Side-chain swaps in a minibinder against a bacterial dUTPase

Target, deoxyuridine 5'-triphosphate nucleotidohydrolase: MLKVKIVRLNKQAFLPVYATRHAAGMDVSACLEAPVVVAPGSAELIATGLAIELPEGYEAQLRPRSGLALRNLISLPNSPATIDADYRGEVKVILVNHGRDPFKVSHGDRIAQMVVARVEQVSFVEVDTLGDTERGEGGFGHTGMGQG

Starting binder: SNGLSEYGQRRLQGYIELSASTIAKILKLSPEKRRRVAELMAEYVFKDVSNEEFAKIVIKEVGLPDTKKHRETISYTFYLLRMKLKQIRREEQ

Modelled complex:
């Protein structure tokens, strides 16, 4: 399992957690001294109290939580928000409220997902043809019958 | 240009405008001040300045309060913009 160094810049900060054993991302929580209200049509910069040190070749992405997007119309601008391997500052989350209701953020609320992923640079090898697969170019029109 | 295709430059401009709009929403900037932030982002995104130095430049040039909220909002948003630029360059290699 990949090891990522993390520092609580504030002792009240919550460490990110995977909700399930197979989750692709971790829940990231707000670290606030007092609740913040994101007014309709407005945005706020939310502290997490955390800093991370990613291994070379990895990045972290902050992504919306589906529940907040669907129920509260909350987005993260420029999503996914990318943090690279040499960033040592506090991880923060920008929330924009597209809804008509105020959205309250309290300390410990889960406000984003963090996904840690490898980042690859590639070189293309130009070829005249591609290798065959059972799906090939046909997609759904082949039905998959008889190609094994 | 700075190694970006015409398409890459259009993408970058879109992210600059979104970033300036985000700063304007957080800091409650007038439309004129938002436009100045976007202009400064366009000018500085390729320059060798730290995100913190950029925040100081914006505060001074746009006439914003020098508070922790202003400094952090500008520097962090500019960092995220630069990460988008890095992604655009990576995709165009």
């Amino acid at each position: 399992m990949l090891k990522v160094k993390i520092v609580r810049l504030n002792k009240q900060a919550f460490l990110p957690v995977y909700a399930t054993r197979h989750a692709a991302g971790m829940d990231v929580s707000a670290c606030l001294e007092a609740p913040v209200v994101v007014a309709p049509g407005s945005a706020e910069l939310i502290a997490t109290g955390l800093a991370i040190e990613l291994p070379e070749g990895y990045e972290a992405q902050l992504r919306p939580r589906s529940g907040l997007a669907l129920r509260n119309l909350i987005s993260l601008p420029n999503s996914p928000a990318t943090i690279d391997a040499d960033y040592r500052g506090e991880v923060k989350v920008i929330l924009v409220n597209h809804g008509r209701d105020p959205f309250k953020v309290s300390h410990g609320d889960r406000i984003a997902q963090m996904v840690v992923a490898r980042v690859e640079q590639v070189s293309f090898v130009e070829v005249d043809t591609l290798g065959d697969t059972e799906r090939g170019e046909g997609g759904f029109g082949h039905t998959g019958m008889g190609q094994g | 240009s700075n190694g970006l295709s015409e398409y890459g430059q259009r993408r970058l401009q879109g992210y600059i405008e979104l970033s300036a709009s985000t700063i304007a929403k957080i800091l409650k900037l007038s439309p004129e001040k938002r436009r100045r932030v976007a202009e400064l982002m366009a000018e500085y995104v390729f320059k060798d300045v730290s995100n913190e130095e950029f925040a100081k430049i914006v505060i001074k040039e746009v006439g914003l309060p020098d508070t922790k909220k202003h400094r952090e909002t500008i520097s962090y948003t500019f960092y995220l913009l630069r990460m988008k630029l890095k992604q655009i360059r990576r995709e165009e290699q």

The site spans strands and loops of the target. Binder helix 1 lies against target Ala43, Glu44, Pro77, Asn78 and Ile94. Helix 4 covers the target's Pro80 to Asp84 stretch and Tyr87, and forms salt bridges with its Glu44, Glu59, Asp84 and Lys92.

All structures and effects are computed, and none is confirmed by experiment. Each design is made from, and compared with, the baseline, meaning the best binder so far.

1. Lys33Gln/Met83Gln ranks far better than the starting binder and becomes the baseline. Position 33, on helix 2, has no stable target contact with either side chain. On helix 4, Met83 rests against target Thr82 and Asp84, and glutamine keeps the Thr82 contact, while binder Lys25 gains packing and a backbone hydrogen bond with target Ser42. This design cannot apportion the gain between the swaps.

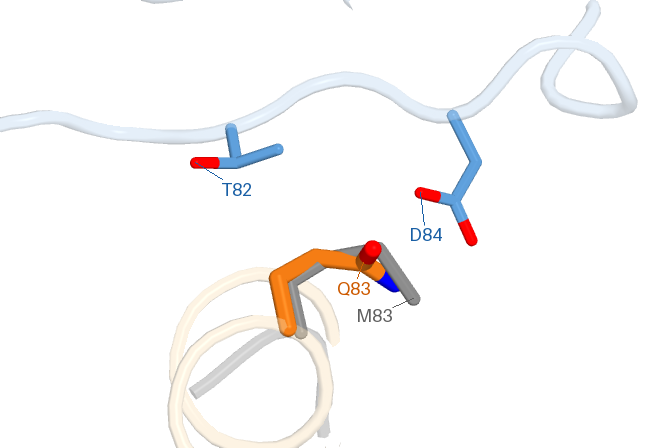
Met83Gln beside target Thr82 and Asp84, with the old side chain gray, the new one orange and target residues blue. Throughout, dashed lines are the polar contacts of just the one model drawn; the text counts only contacts that most of the models share.

2. Lys84Glu is computed to be unfavorable and is dropped. On helix 4, lysine hydrogen-bonds to the backbone of target Asn78 and Pro80, whereas glutamate only grazes them, probably because a carboxylate cannot donate to backbone carbonyls. Binder Tyr15 and Ser19 also lose hold of target Asn78, and binder Arg90 of target Glu59.

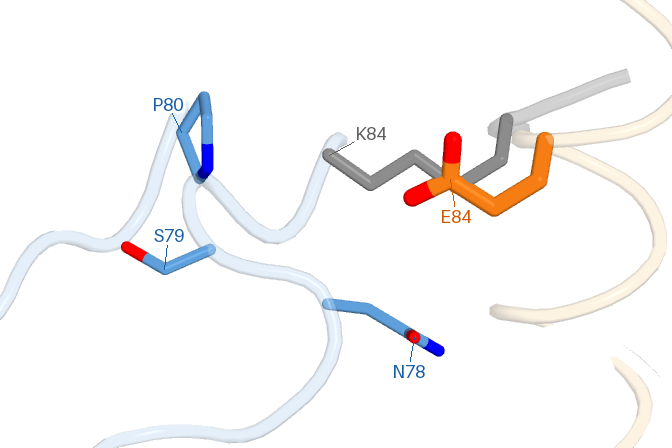
Lys84Glu with target Asn78, Ser79 and Pro80.

3. Arg34Glu is predicted to bind better and joins the baseline. Neither side chain at this helix 2 position makes lasting contact with the target. The charge reversal may act on the binder's own fold or overall electrostatics, but the contacts do not explain the gain.

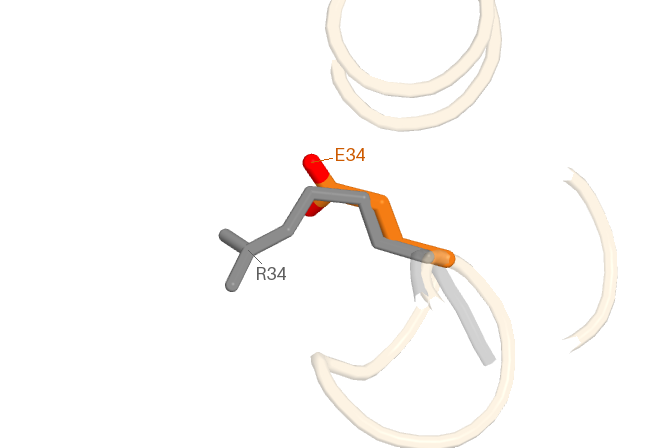
Arg34Glu, with no target residue near enough to draw.

4. The predicted effect of Lys25Asn/Glu72Ser is strongly negative, so the baseline stands. Lys25, on helix 1, lies along target Gly41, Ser42, Ala43 and Val96, a patch the shorter asparagine hardly reaches. On helix 4, serine replaces Glu72's salt bridge to target Lys92 with a hydrogen bond, and binder Tyr79 loses a hydrogen bond to target Asp84. Lost reach, lost charge pairing or both could be responsible.

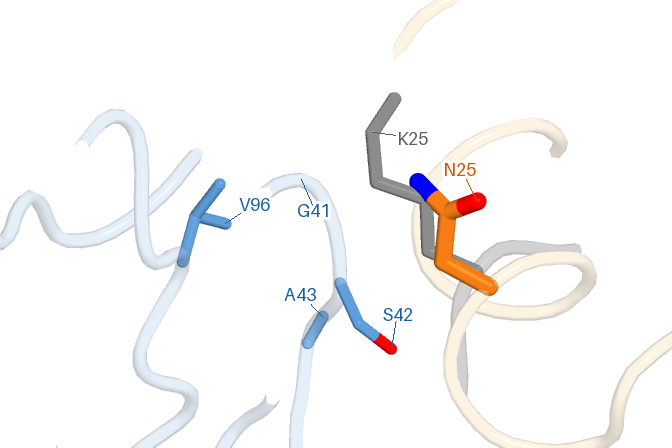
Lys25Asn with target Gly41, Ser42, Ala43 and Val96.

5. Ser19Gln ranks level with the baseline and is not kept. Both residues hydrogen-bond from helix 1 to target Asn78. Glutamine also leans against that residue, and binder Lys28 gains a hydrogen bond to target Ser42, without evident benefit.

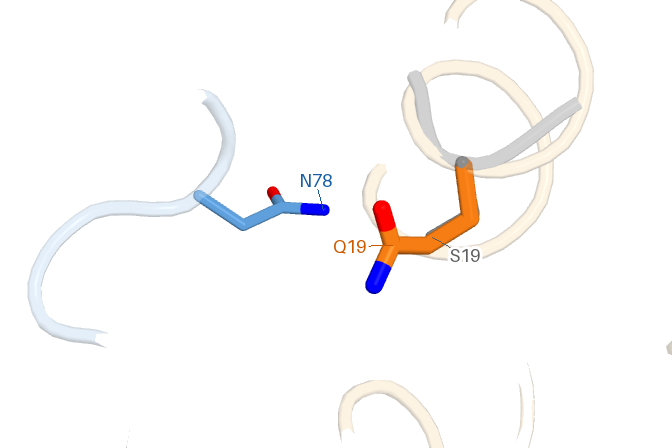
Ser19Gln beside target Asn78.

6. Lys86Tyr is computed to be neutral, and lysine stays. Its salt bridge from helix 4 to target Asp84 disappears, and tyrosine finds no regular partner. The bridge may contribute little, or a new hydrogen bond between binder Lys28 and target Ser42 may offset its loss.

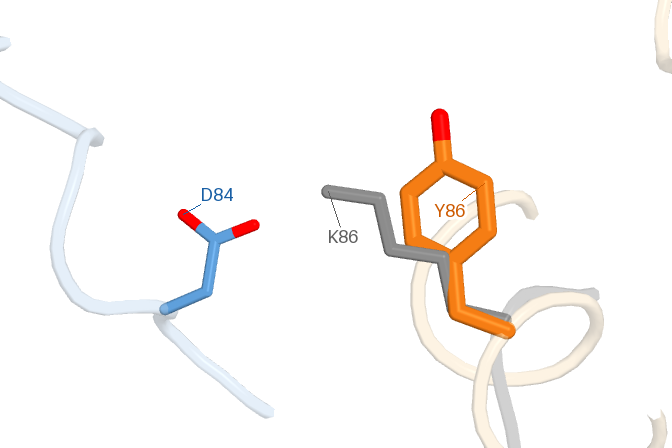
Lys86Tyr beside target Asp84.

7. Glu72Leu is predicted to bind far worse and is discarded. The salt bridge to target Lys92 gives way to glancing contact with target Leu45 and Lys92. Hydrogen bonds from binder Tyr79 and Gln83 to target Asp84 are lost, as is that from binder Lys25 to target Ser42, although Lys28 gains one there. With design 4, this suggests that a negative charge opposite Lys92 helps seat the binder.

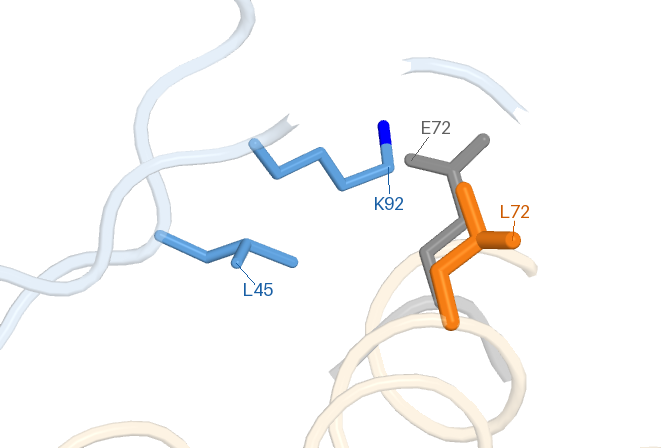
Glu72Leu with target Leu45 and Lys92.

8. Leu18Gln has a positive predicted effect and is carried forward. Old and new side chains both sit against target Asn78 from helix 1, so the contacts offer no clear cause. An amide may suit this polar neighbor better than a hydrocarbon does.

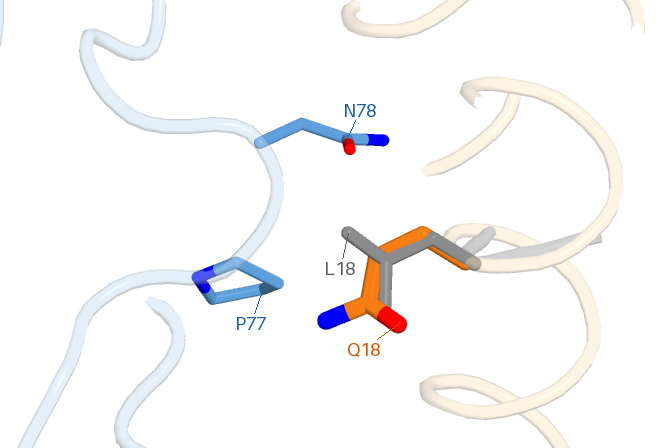
Leu18Gln with target Pro77 and Asn78.

9. Gln83Met leaves the ranking about unchanged, and glutamine is retained. The restored methionine still touches target Thr82 and Asp84 but lacks the hydrogen bond that glutamine makes to Asp84 in the baseline. That bond appears dispensable here, which cautions against crediting the gain in design 1 to position 83 alone.

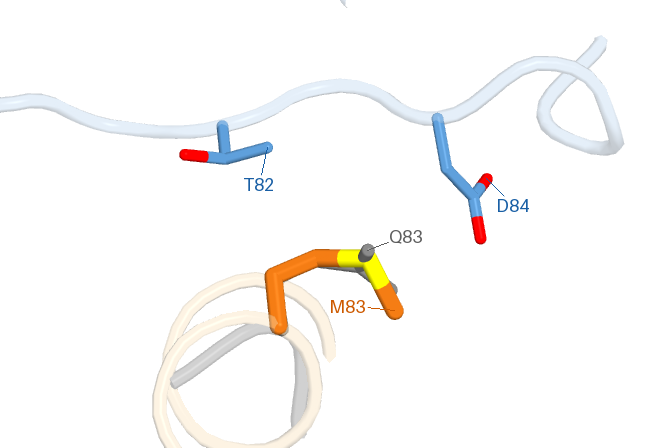
Gln83Met with target Thr82 and Asp84.

10. Leu80Phe/Lys84Val ranks far worse and is set aside. On helix 4, phenylalanine extends leucine's contact with target Ala81 to Thr82 and Ile83, but valine forfeits lysine's hydrogen bonds to the target backbone. Binder Tyr15 and Tyr79 also lose hydrogen bonds to target Asn78 and Asp84, respectively. Design 2 makes the missing lysine a plausible cause, though the bulkier ring may contribute.

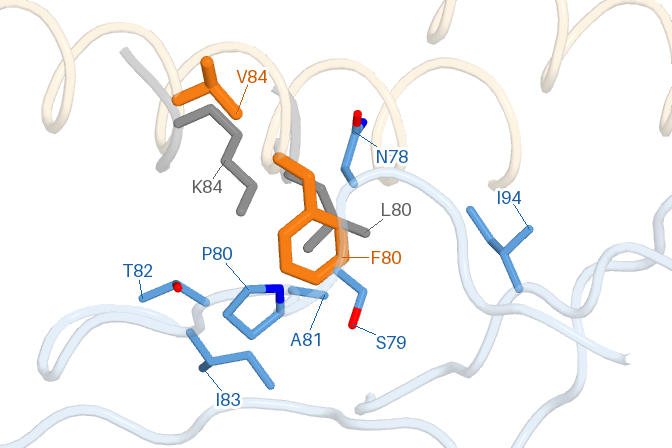
Leu80Phe/Lys84Val with target Asn78 through Ile83 and Ile94.

11. Tyr79Arg is computed to be highly unfavorable and is not adopted. Tyrosine, on helix 4, nestles against target Ile83 and Tyr87 and hydrogen-bonds to the backbone and side chain of target Asp84. Arginine keeps the Tyr87 contact and bonds to the backbone of target Thr82 instead. A flexible cation seems a poor substitute for a rigid ring that both packs and positions a hydroxyl.

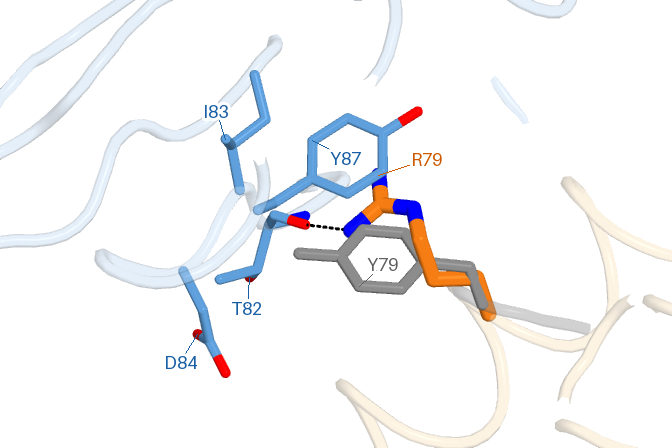
Tyr79Arg with target Thr82, Ile83, Asp84 and Tyr87.

12. With Tyr79Val, the design is predicted to bind worse, so tyrosine remains. Valine touches target Tyr87 but neither reaches Ile83 nor bonds to Asp84, and new contact between binder Gln83 and target Ile83 does not make up the difference. A small hydrophobic side chain is apparently insufficient here.

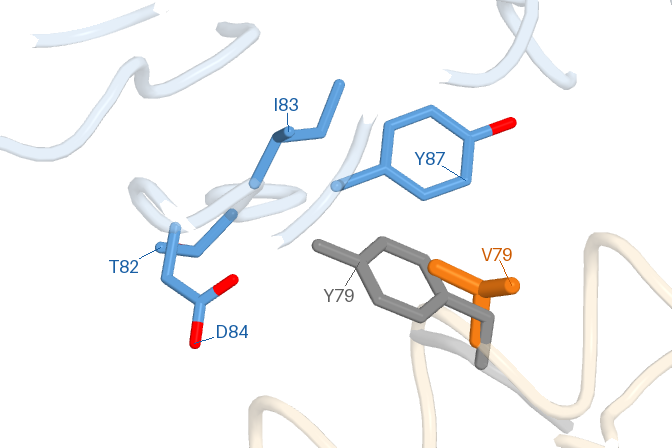
Tyr79Val with target Thr82, Ile83, Asp84 and Tyr87.

13. For Ser19Asp/Ser21Asn the predicted effect is negative, and neither swap is kept. Aspartate preserves the hydrogen bond to target Asn78, while position 21, also on helix 1, has no persistent target contact before or after. Binder Tyr15 and Gln18, however, lose their contacts with Asn78. The helix may sit less closely against this loop, though neither swap is isolated as the cause.

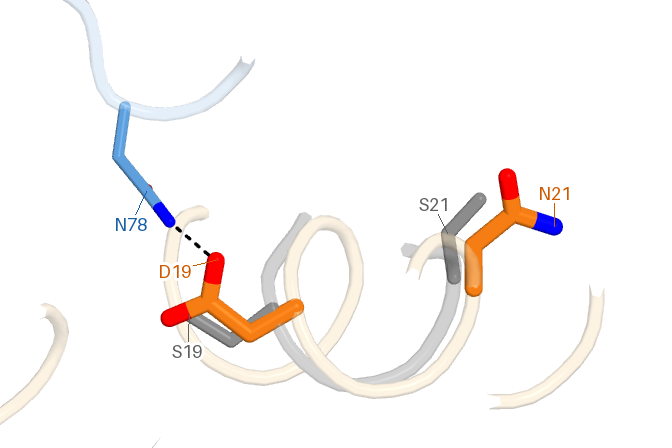
Ser19Asp/Ser21Asn with target Asn78.

14. Gln18Ser is predicted to bind about as well as the baseline, which stays in place. Serine trades glutamine's packing against target Asn78 for a hydrogen bond to it. Together with design 8, this suggests that polarity matters more than length at position 18.

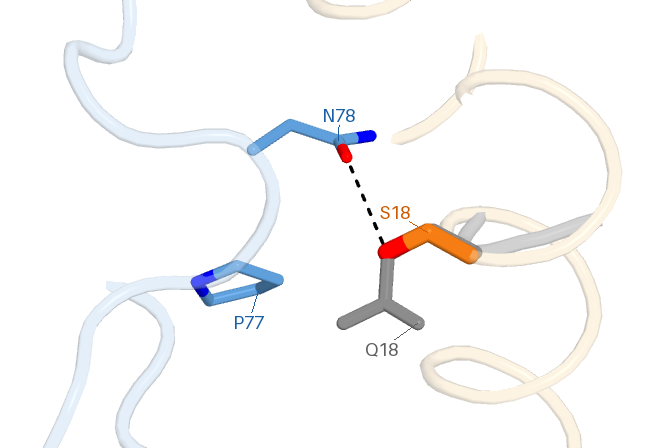
Gln18Ser with target Pro77 and Asn78.

15. Ser19Tyr has essentially no predicted effect and is not carried forward. The hydrogen bond to target Asn78 is replaced by ring contact with target Pro77 and Asn78, while binder Lys25 parts from target Gly41. Packing can apparently stand in for the hydrogen bond at this position.

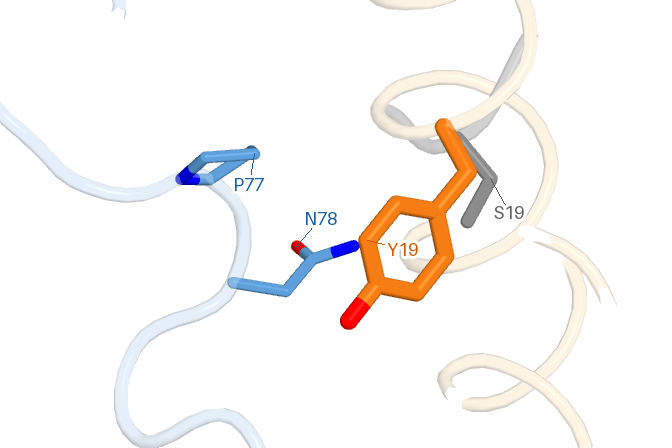
Ser19Tyr with target Pro77 and Asn78.

16. Gln83Leu/Lys84Tyr ranks far worse, leaving the baseline intact. Leucine stays against target Thr82 and Asp84 without glutamine's hydrogen bond, and tyrosine fails to replace lysine's grip on target Asn78 and Pro80. Helix 1 loses contacts with target Gly41, Pro77 and Asn78, and binder Glu72 comes near the like-charged target Glu90. Since methionine is tolerated at 83, suspicion falls mainly on position 84, although neither swap is tested alone.

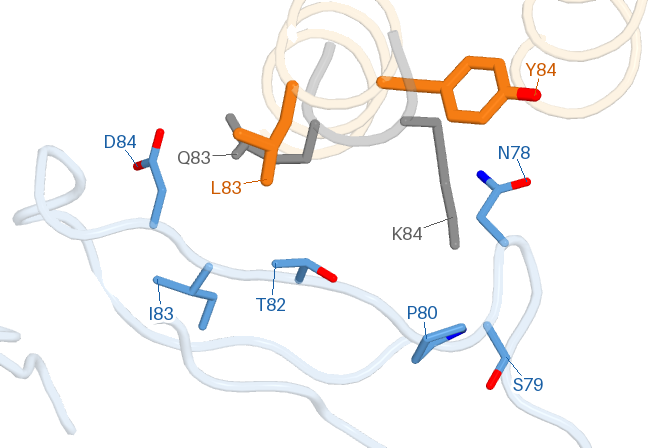
Gln83Leu/Lys84Tyr with target Asn78, Pro80, Thr82 and Asp84.

The best binder overall is design 8, which carries Leu18Gln/Lys33Gln/Arg34Glu/Met83Gln. It ranks far better than the start, and its interface is predicted with confidence.

Final binder: SNGLSEYGQRRLQGYIEQSASTIAKILKLSPEQERRVAELMAEYVFKDVSNEEFAKIVIKEVGLPDTKKHRETISYTFYLLRQKLKQIRREEQ

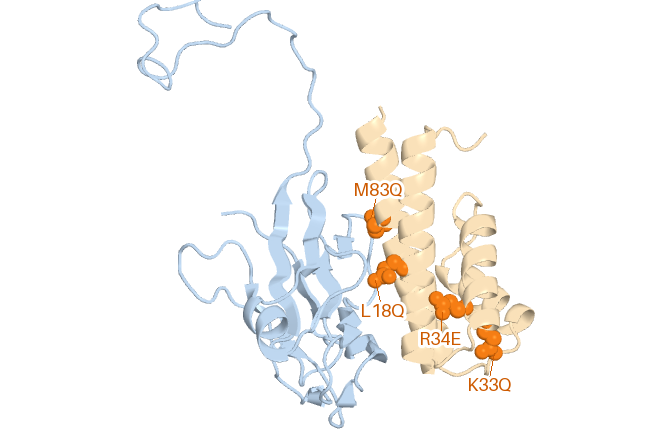
The final complex, with the target pale blue, the binder pale orange and side chains that differ from the start as orange spheres.

Against this target, the predictions favor a binder anchored through helix 4. They call for an acidic residue at 72 opposite target Lys92, a tyrosine at 79 that fits against target Ile83 and Tyr87 while bonding to Asp84, and a lysine at 84 that donates hydrogen bonds to the backbone of target Asn78 and Pro80. Every design that replaces one of these ranks worse. A long side chain at 25 and leucine at 80 are prudent to keep, although each is changed only alongside another swap. Binder Thr22, Ile26, Lys69, Tyr76 and Arg90 also line the modelled interface, but their preferences are untested.

Elsewhere the predictions are more permissive. Position 18 favors a polar residue such as glutamine or serine, 19 accepts serine, glutamine or tyrosine, 83 accepts glutamine or methionine, and 86 can do without its salt bridge. Away from the interface, Glu34 is favorable and Gln33 belongs to a favorable pair, for reasons the contacts do not reveal. The changes to avoid are removing the charge at 72, giving up the phenol at 79, placing an acidic, branched or aromatic residue at 84, and combining Asp19 with Asn21.